Designing a minibinder for a DUF7793 domain-containing protein from Bacteroidota

Target sequence: MERKIITTATTSKAILELHQSKLVVIRITQPGMLEASDLREILDAQIKLTGKIKSVVVVILKEDTDINTEARKIIFSEELTQYSLKEIYVIKSKIQKILADFYTIFNSTPVPVFTFTKEEPAIDMGTRLSIQHNL

Starting binder sequence: MRRARRFSDEEEEEIVEEIYKLVIAVKQGDDPRETVEVMAELYDRNPGNPALRRVLADIIDILLEHYPDDEEIRAMLRRLLRRIQ

Backbone model:
């Protein structure tokens, strides 16, 4: 019930799901490089999907998704995190997950960031946090 | 279509463990010289591995941002970057 998808939105590189628990799940649908403009398009879709309400967000990357240095800075910027309570990333390559963890050690993030290699525990965590917030 | 995987599962696990140790050492220590030595050794043990080369280059870029005013550290990092390219 709490994981039931109540509405979706689509961008050029992602499908966004709003769940009954108020969790937002963002599934990256394209391989290759995510650019700053892609990230801003996804943010606009999130805002429309949630009505500007802060949400716990799970972002599910494809194994062959690349994020350049400019995009990494923007992902953790105040602009891109302004409607996030917490962000949970599924990074299916263990090496890329360690790189993301390494990046967050050297750079502060405006909201708490968590990483996983598997979708299920990430969605479990996101669902629990979203339910807890909306009690 | 690009293939994402560059390593066997066993190779990936060993490299991930060494990279994790690098992250811990940098977080807990102030001297990046040991970190540069470990990265160079990891590269030397795995020559011609394009996934490792990319990861090491990204780590070097992050460290260069972290040490904007330390000319000696920056020179070390740039030398390693040239070596692995």
């Amino acid at each position: 019930m709490e994981r039931k998808i109540i509405t979706t939105a689509t961008t050029s590189k992602a499908i966004l799901e709003l769940h009954q628990s108020k969790l937002v799940v963002i599934r990256i649908t394209q391989p290759g490089m995510l650019e700053a403009s892609d990230l801003r398009e996804i943010l606009d879709a999130q805002i429309k999907l949630t009505g500007k309400i802060k949400s716990v967000v799970v972002v599910i990357l494809k194994e062959d998704t690349d994020i350049n240095t400019e995009a990494r800075k923007i992902i953790f910027s105040e602009e891109l995190t302004q409607y996030s309570l917490k962000e949970i990333y599924v990074i299916k390559s263990k090496i890329q997950k360690i790189l993301a963890d390494f990046y967050t050690i050297f750079n502060s993030t405006p909201v708490p960031v968590f990483t996983f290699t598997k979708e299920e525990p990430a969605i479990d965590m996101g669902t629990r946090l979203s339910i807890q917030h909306n009690l | 279509m690009r293939r994402a995987r560059r390593f066997s599962d066993e190779e990936e696990e060993e490299i991930v463990e060494e990279i994790y140790k690098l992250v811990i050492a940098v977080k807990q220590g102030d001297d990046p010289r040991e970190t540069v030595e470990v990265m160079a050794e990891l590269y030397d043990r795995n020559p011609g591995n394009p996934a490792l080369r990319r990861v090491l280059a990204d780590i070097i870029d992050i460290l260069l941002e972290h040490y904007p005013d330390d000319e000696e550290i920056r020179a070390m990092l740039r030398r390693l970057l040239r070596r692995i390219q």

All structures and binding effects here are predicted by computation, and none has been measured.

1. Q: The starting binder, the first baseline, has no reliably modelled position on the target, so its contacts are unknown. What does E12Q/D58K/L63I, in binder helices 1 and 3, do? A: It comes out behind in the prediction. This design also lacks a reliable position, leaving no contacts to explain the result.

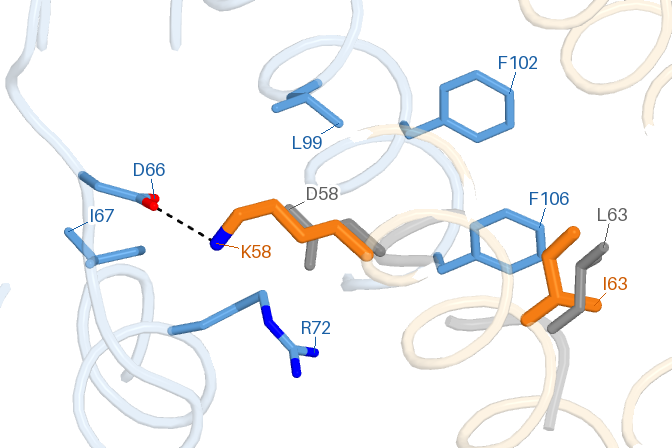
D58K and L63I are shown with target residues including L99, F102 and F106, with old side chains gray, new ones orange and target residues blue. The close-ups each come from a single predicted structure, whose polar contacts are dashed; a bond that most other predictions lack is treated as absent in the text.

2. Q: Again without known contacts, how does E13G/V23I in helix 1 fare together with I59Y in helix 3? A: Predicted binding is weaker, and the placement stays uncertain. Glycine may loosen the first helix, but no contact accounts for the loss.

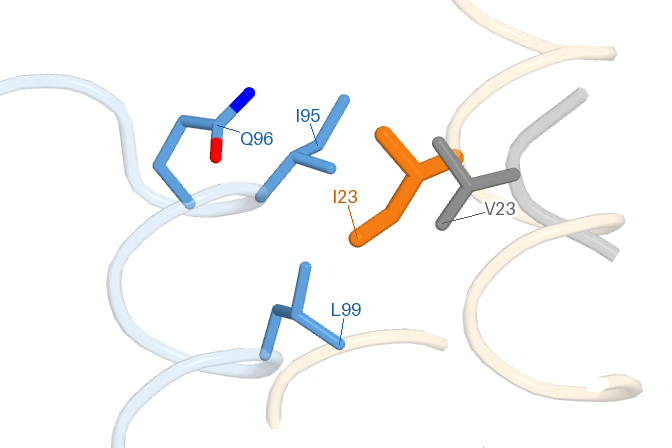
V23I is shown near target I95, Q96 and L99, with the old binder laid onto the new pose.

3. Q: S8T/Y20E alters a loop residue and replaces an aromatic ring in helix 1 with an acid, both at sites with no known partner. What follows? A: The pair is predicted to be beneficial and becomes the baseline. The binder now has a defined position, with E20 against target I98 and T8 making no consistent contact. Glutamate's carbon stem may suit the edge of a nonpolar patch, though neither mutation is tested alone.

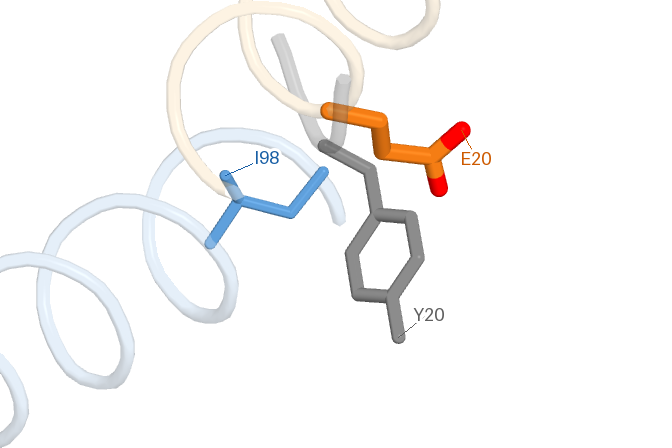
Y20E is shown beside target I98.

4. Q: In helix 1, L22 touches target F102 and V26 touches target F106, while R54 in helix 3 forms a salt bridge with target D66. What does L22E/V26A/R54M do? A: It is far less likely to bind, by the model, and loses its defined position. Putting a charge against a phenylalanine is a plausible cause, as is removing the salt bridge.

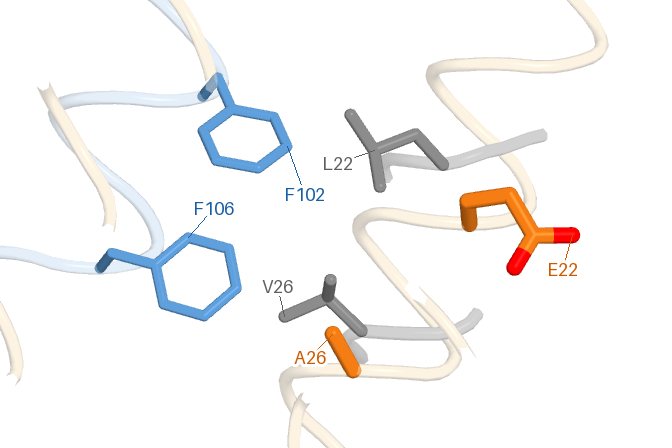
V26A and L22E are shown with target F102 and F106.

5. Q: V26 rests on target F106. In helix 3, I59 lies against target L99 and F102, and E65 pairs with target K73. How do three aromatic replacements, V26F/I59Y/E65Y, fare? A: They fall far behind in the prediction, with no dependable placement. The rings at 26 and 59 may crowd the interface, and tyrosine at 65 cannot supply the acid's charge.

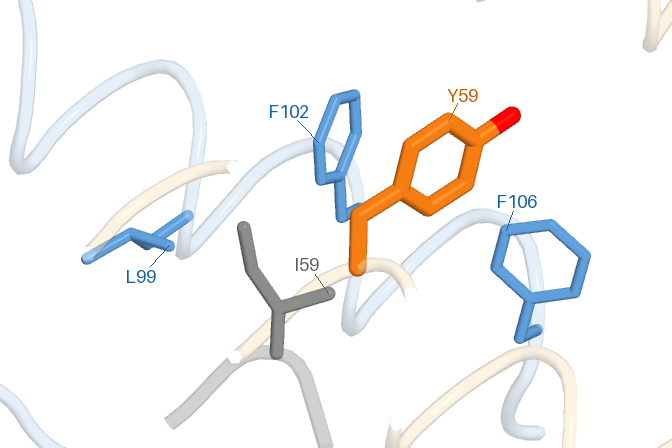
I59Y is shown with target L99, F102 and F106.

6. Q: In the opening loop, R6 has no regular partner and F7 touches target I95, while H66 in helix 3 meets target F106. What is the effect of R6K/F7S/H66M? A: The calculation disfavors it, and the binder's position becomes uncertain. Both rings that touched nonpolar target residues are gone, and either loss could matter.

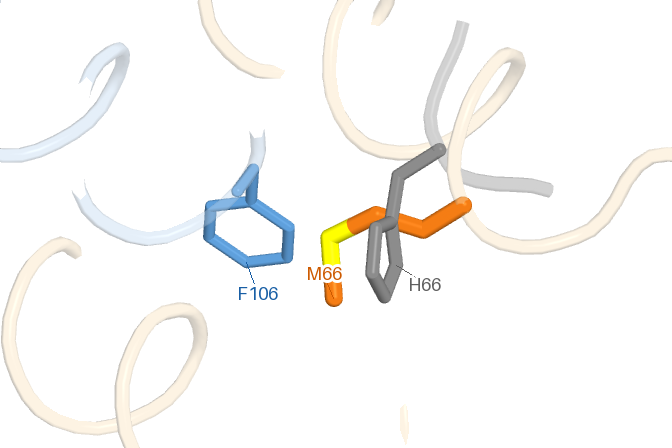
H66M is shown near target F106, with the variant laid onto the earlier design's pose.

7. Q: Along helix 1, I19, V26 and K27 touch target I98, F106 and I105, respectively. What does I19L/V26A/K27R do? A: Predicted binding is much stronger, and this becomes the baseline. L19 keeps target I98, A26 meets both I105 and F106, and R27 adds a salt bridge with D101 while retaining I105. Binder V23 also reaches target D101, though binder L63 leaves target F102. A smaller residue at 26 may let the helix sit closer, but the credit belongs to the set. V26A also appeared in design 4, so its companions or the altered baseline probably explain that loss.

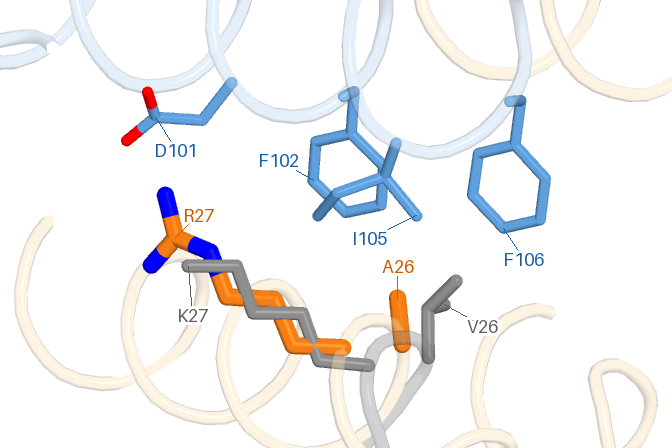
V26A and K27R are shown with target D101, F102, I105 and F106, with the old binder laid onto the new pose.

8. Q: M1 has no regular partner, T35 in helix 2 grazes target F102, and V55 in helix 3 touches target I95. How does M1S/T35I/V55T compare? A: It comes out ahead in the prediction and is carried forward. T55 touches both target I95 and L99, S1 and I35 make no lasting target contact, and binder E12 leaves target I95. Threonine keeps valine's branched shape, which may suit this spot, although the gain could also arise within the binder.

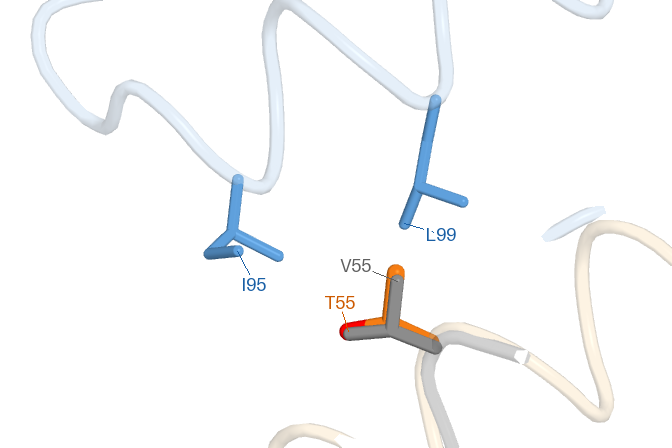
V55T is shown with target I95 and L99.

9. Q: L22 lies against target F102, and E65 forms its salt bridge with target K73. What happens when L22V/E65A shortens both? A: The pair is predicted to be deleterious. V22 still reaches target F102, but A65 has no steady partner. The missing charge pair is the clearest candidate, and valine may also cover the ring less fully.

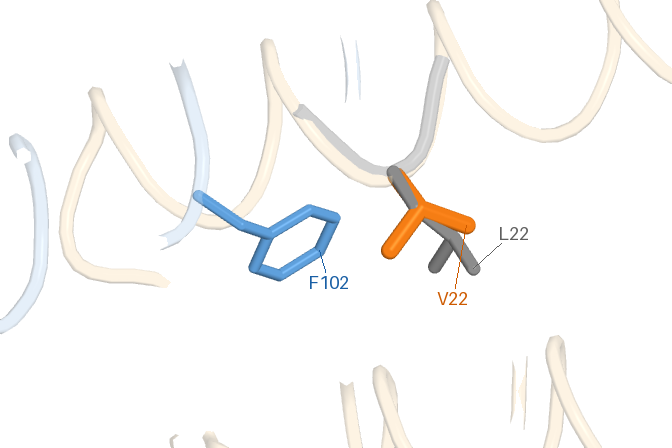
L22V is shown beside target F102.

10. Q: L22, I59 and I62 all touch target F102, with I59 also on L99 and I62 also on Y103 and F106. What does L22E/I59M/I62Q do? A: Predicted binding is far weaker, and the model cannot place the binder reliably. An acid and an amide probably make poor partners for these aromatic rings. Both designs containing L22E lose their position, although each carries other mutations.

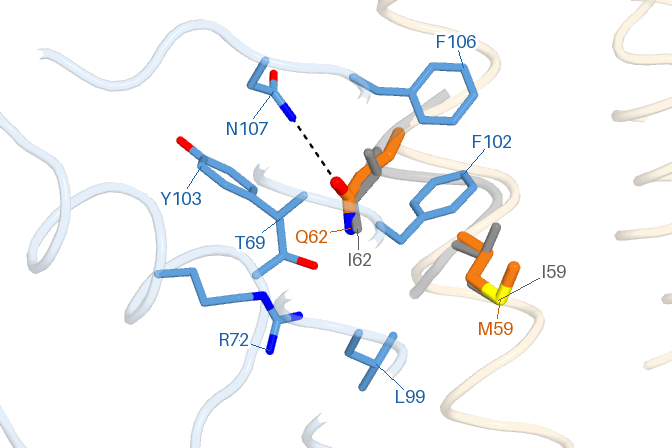
I62Q and I59M are shown with target residues including L99, F102, Y103 and F106.

11. Q: In the present baseline, R27 touches target I105 without a listed charge partner, and E65 pairs with target K73. How does R27Y/E65Y fare? A: It is less likely to bind, by the model. Y27 keeps target I105, and Y65 lies against K73 and N107. As with alanine at 65, the salt bridge is gone, and the ring's contacts may not repay that loss.

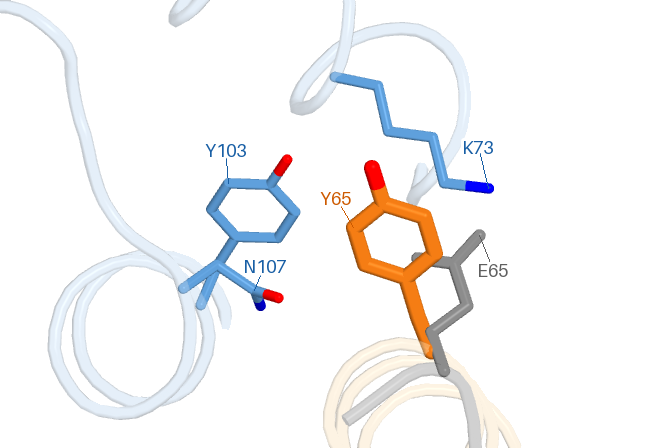
E65Y is shown with target K73, Y103 and N107.

12. Q: R27 touches target I105, and I59 sits against target L99 and F102. What comes of R27Q/I59F? A: The calculation disfavors it. Q27 retains target I105, and F59 adds I98 to its partners. Binder V16 gains target I98, and binder A26 and L63 gain target F102, but binder V23 loses target I98 and D101. The ring may be pushing helix 1 out of its fit, and removing the positive charge near target D101 could contribute.

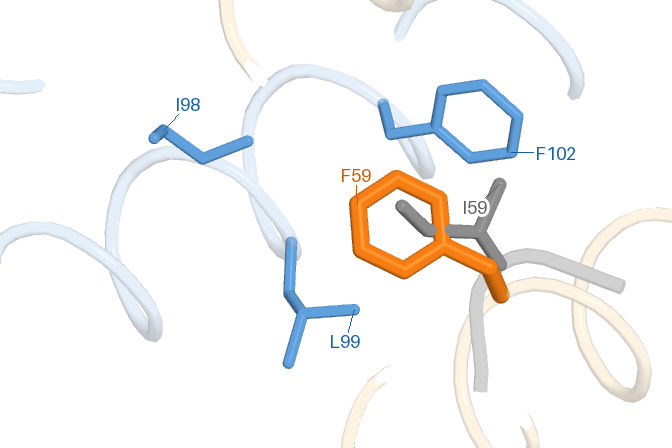
I59F is shown with target I98, L99 and F102.

13. Q: E13 has no regular partner, V23 spans target I98, D101 and F102, and I62 spans target F102, Y103 and F106. What is the effect of E13L/V23A/I62S? A: It comes out far behind in the prediction. L13 finds no partner, A23 keeps only target F102, and S62 merely brushes Y103 and N107. Shrinking two central side chains probably leaves the target's nonpolar surface poorly covered.

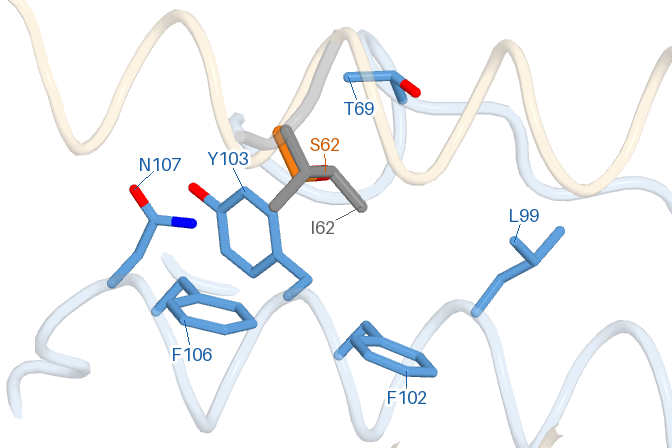
I62S is shown with target residues including F102, Y103, F106 and N107.

14. Q: I62 sits among target F102, Y103 and F106, and nearby E65 pairs with target K73. What does I62R/E65V do? A: The design is much less likely to bind, by the model. R62 retains only target Y103, and V65 just grazes N107. Like glutamine and serine, arginine seems a poor substitute for a compact nonpolar group among these rings, and the salt bridge is lost as well.

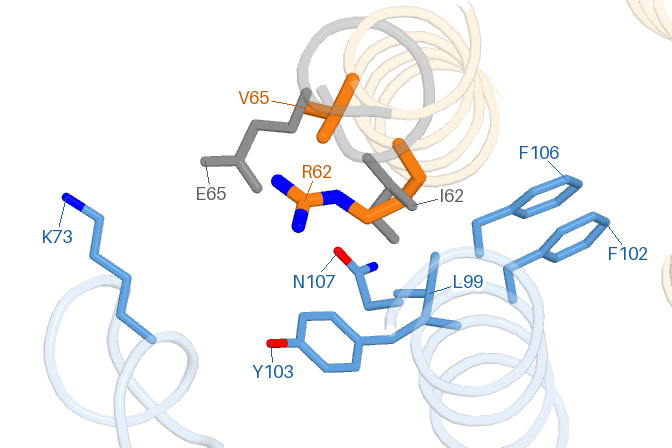
I62R and E65V are shown with target residues including K73, F102, Y103 and F106.

15. Q: H66 rests on target F106 and hydrogen bonds to its backbone, while Y67 in the next loop grazes the same residue. How does H66L/Y67N compare? A: Predicted binding is weaker. L66 touches target Y103, F106 and N107, and N67 has no steady partner. Binder I62 trades target F102 for L99, which binder T55 loses. Leucine's side chain cannot hydrogen bond, and its wider contact may not make up for that.

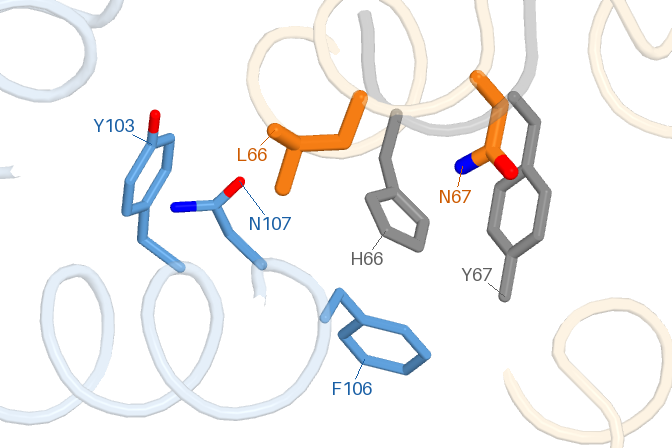
H66L and Y67N are shown with target Y103, F106 and N107, with the old binder laid onto the new pose.

16. Q: L63 and H66 both touch target F106, with H66 also bonding to its backbone. What follows from L63Y/H66W? A: The pair is predicted to be deleterious. Y63 reaches target F102 and F106, while W66 stays on F106 without the hydrogen bond. Binder A26 gains target F102, but binder L22 loses it and binder I62 loses target Y103. The larger rings may displace their neighbors, and the missing bond echoes design 15.

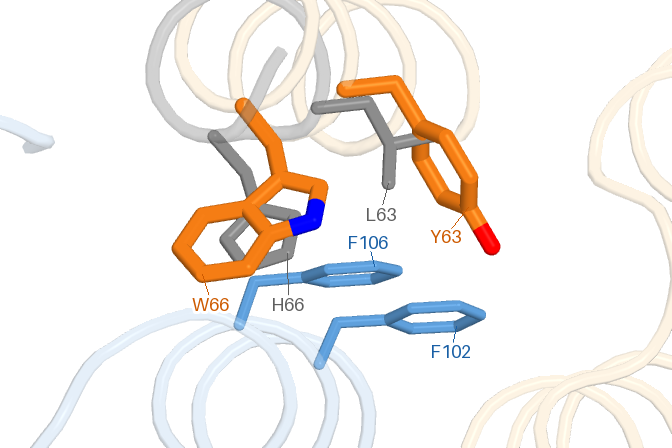
L63Y and H66W are shown with target F102 and F106.

17. Q: V16 in helix 1 touches target K94 and I95, and T55 touches target I95 and L99. What does enlarging both with V16M/T55F do? A: It comes out behind in the prediction. M16 keeps the same partners, and F55 adds target I98. The contacts alone do not explain the loss, though crowding around target I95 is possible.

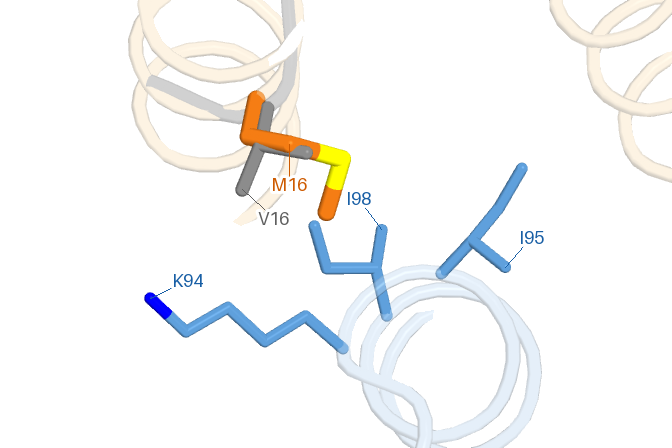
V16M is shown with target K94, I95 and I98.

The best design overall is design 8, which carries M1S/S8T/I19L/Y20E/V26A/K27R/T35I/V55T. Its interface is modelled with confidence, and its predicted binding is much stronger than that of the starting binder.

Final binder sequence: SRRARRFTDEEEEEIVEELEKLVIAARQGDDPREIVEVMAELYDRNPGNPALRRTLADIIDILLEHYPDDEEIRAMLRRLLRRIQ

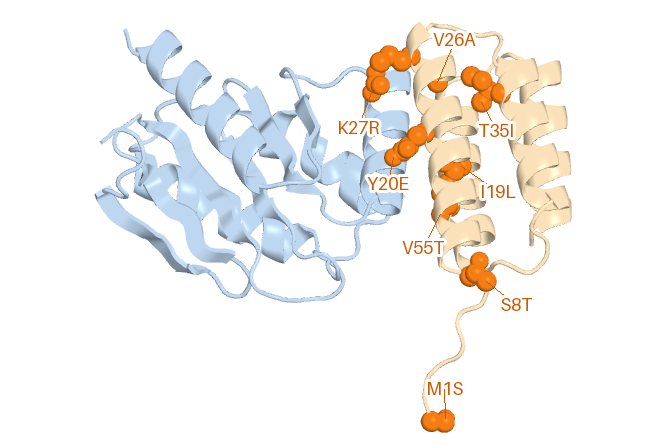
The whole final complex is shown with the target pale blue, the binder pale orange and the side chains that differ from the start as orange spheres.

The predictions favor a binder that lays two helices over the target's largely nonpolar helical face, formed by I95, I98, L99, F102, Y103, I105 and F106. Since mutations always come in groups, the preference at each position is an inference. The center suits medium-sized aliphatic side chains: binder L22, V23, I59 and I62 surround target F102, with L19 on target I98 and L63 on target F106. Compact residues suit binder positions 16, 26 and 55, where the best design has valine, alanine and threonine.

At the edges, the calculation favors binder E65 for its salt bridge with target K73, and binder H66 for its hydrogen bond to the backbone of target F106. Long charged side chains also fit at binder E20 and R27, against target I98 and I105. The predictions argue against polar or charged residues at binder positions 22 and 62, shrinking 23 and 62 together, and giving up the polar interactions at 65 and 66. They also disfavor every design that adds an aromatic ring at binder position 26, 55, 59 or 63, even when the ring touches more of the target.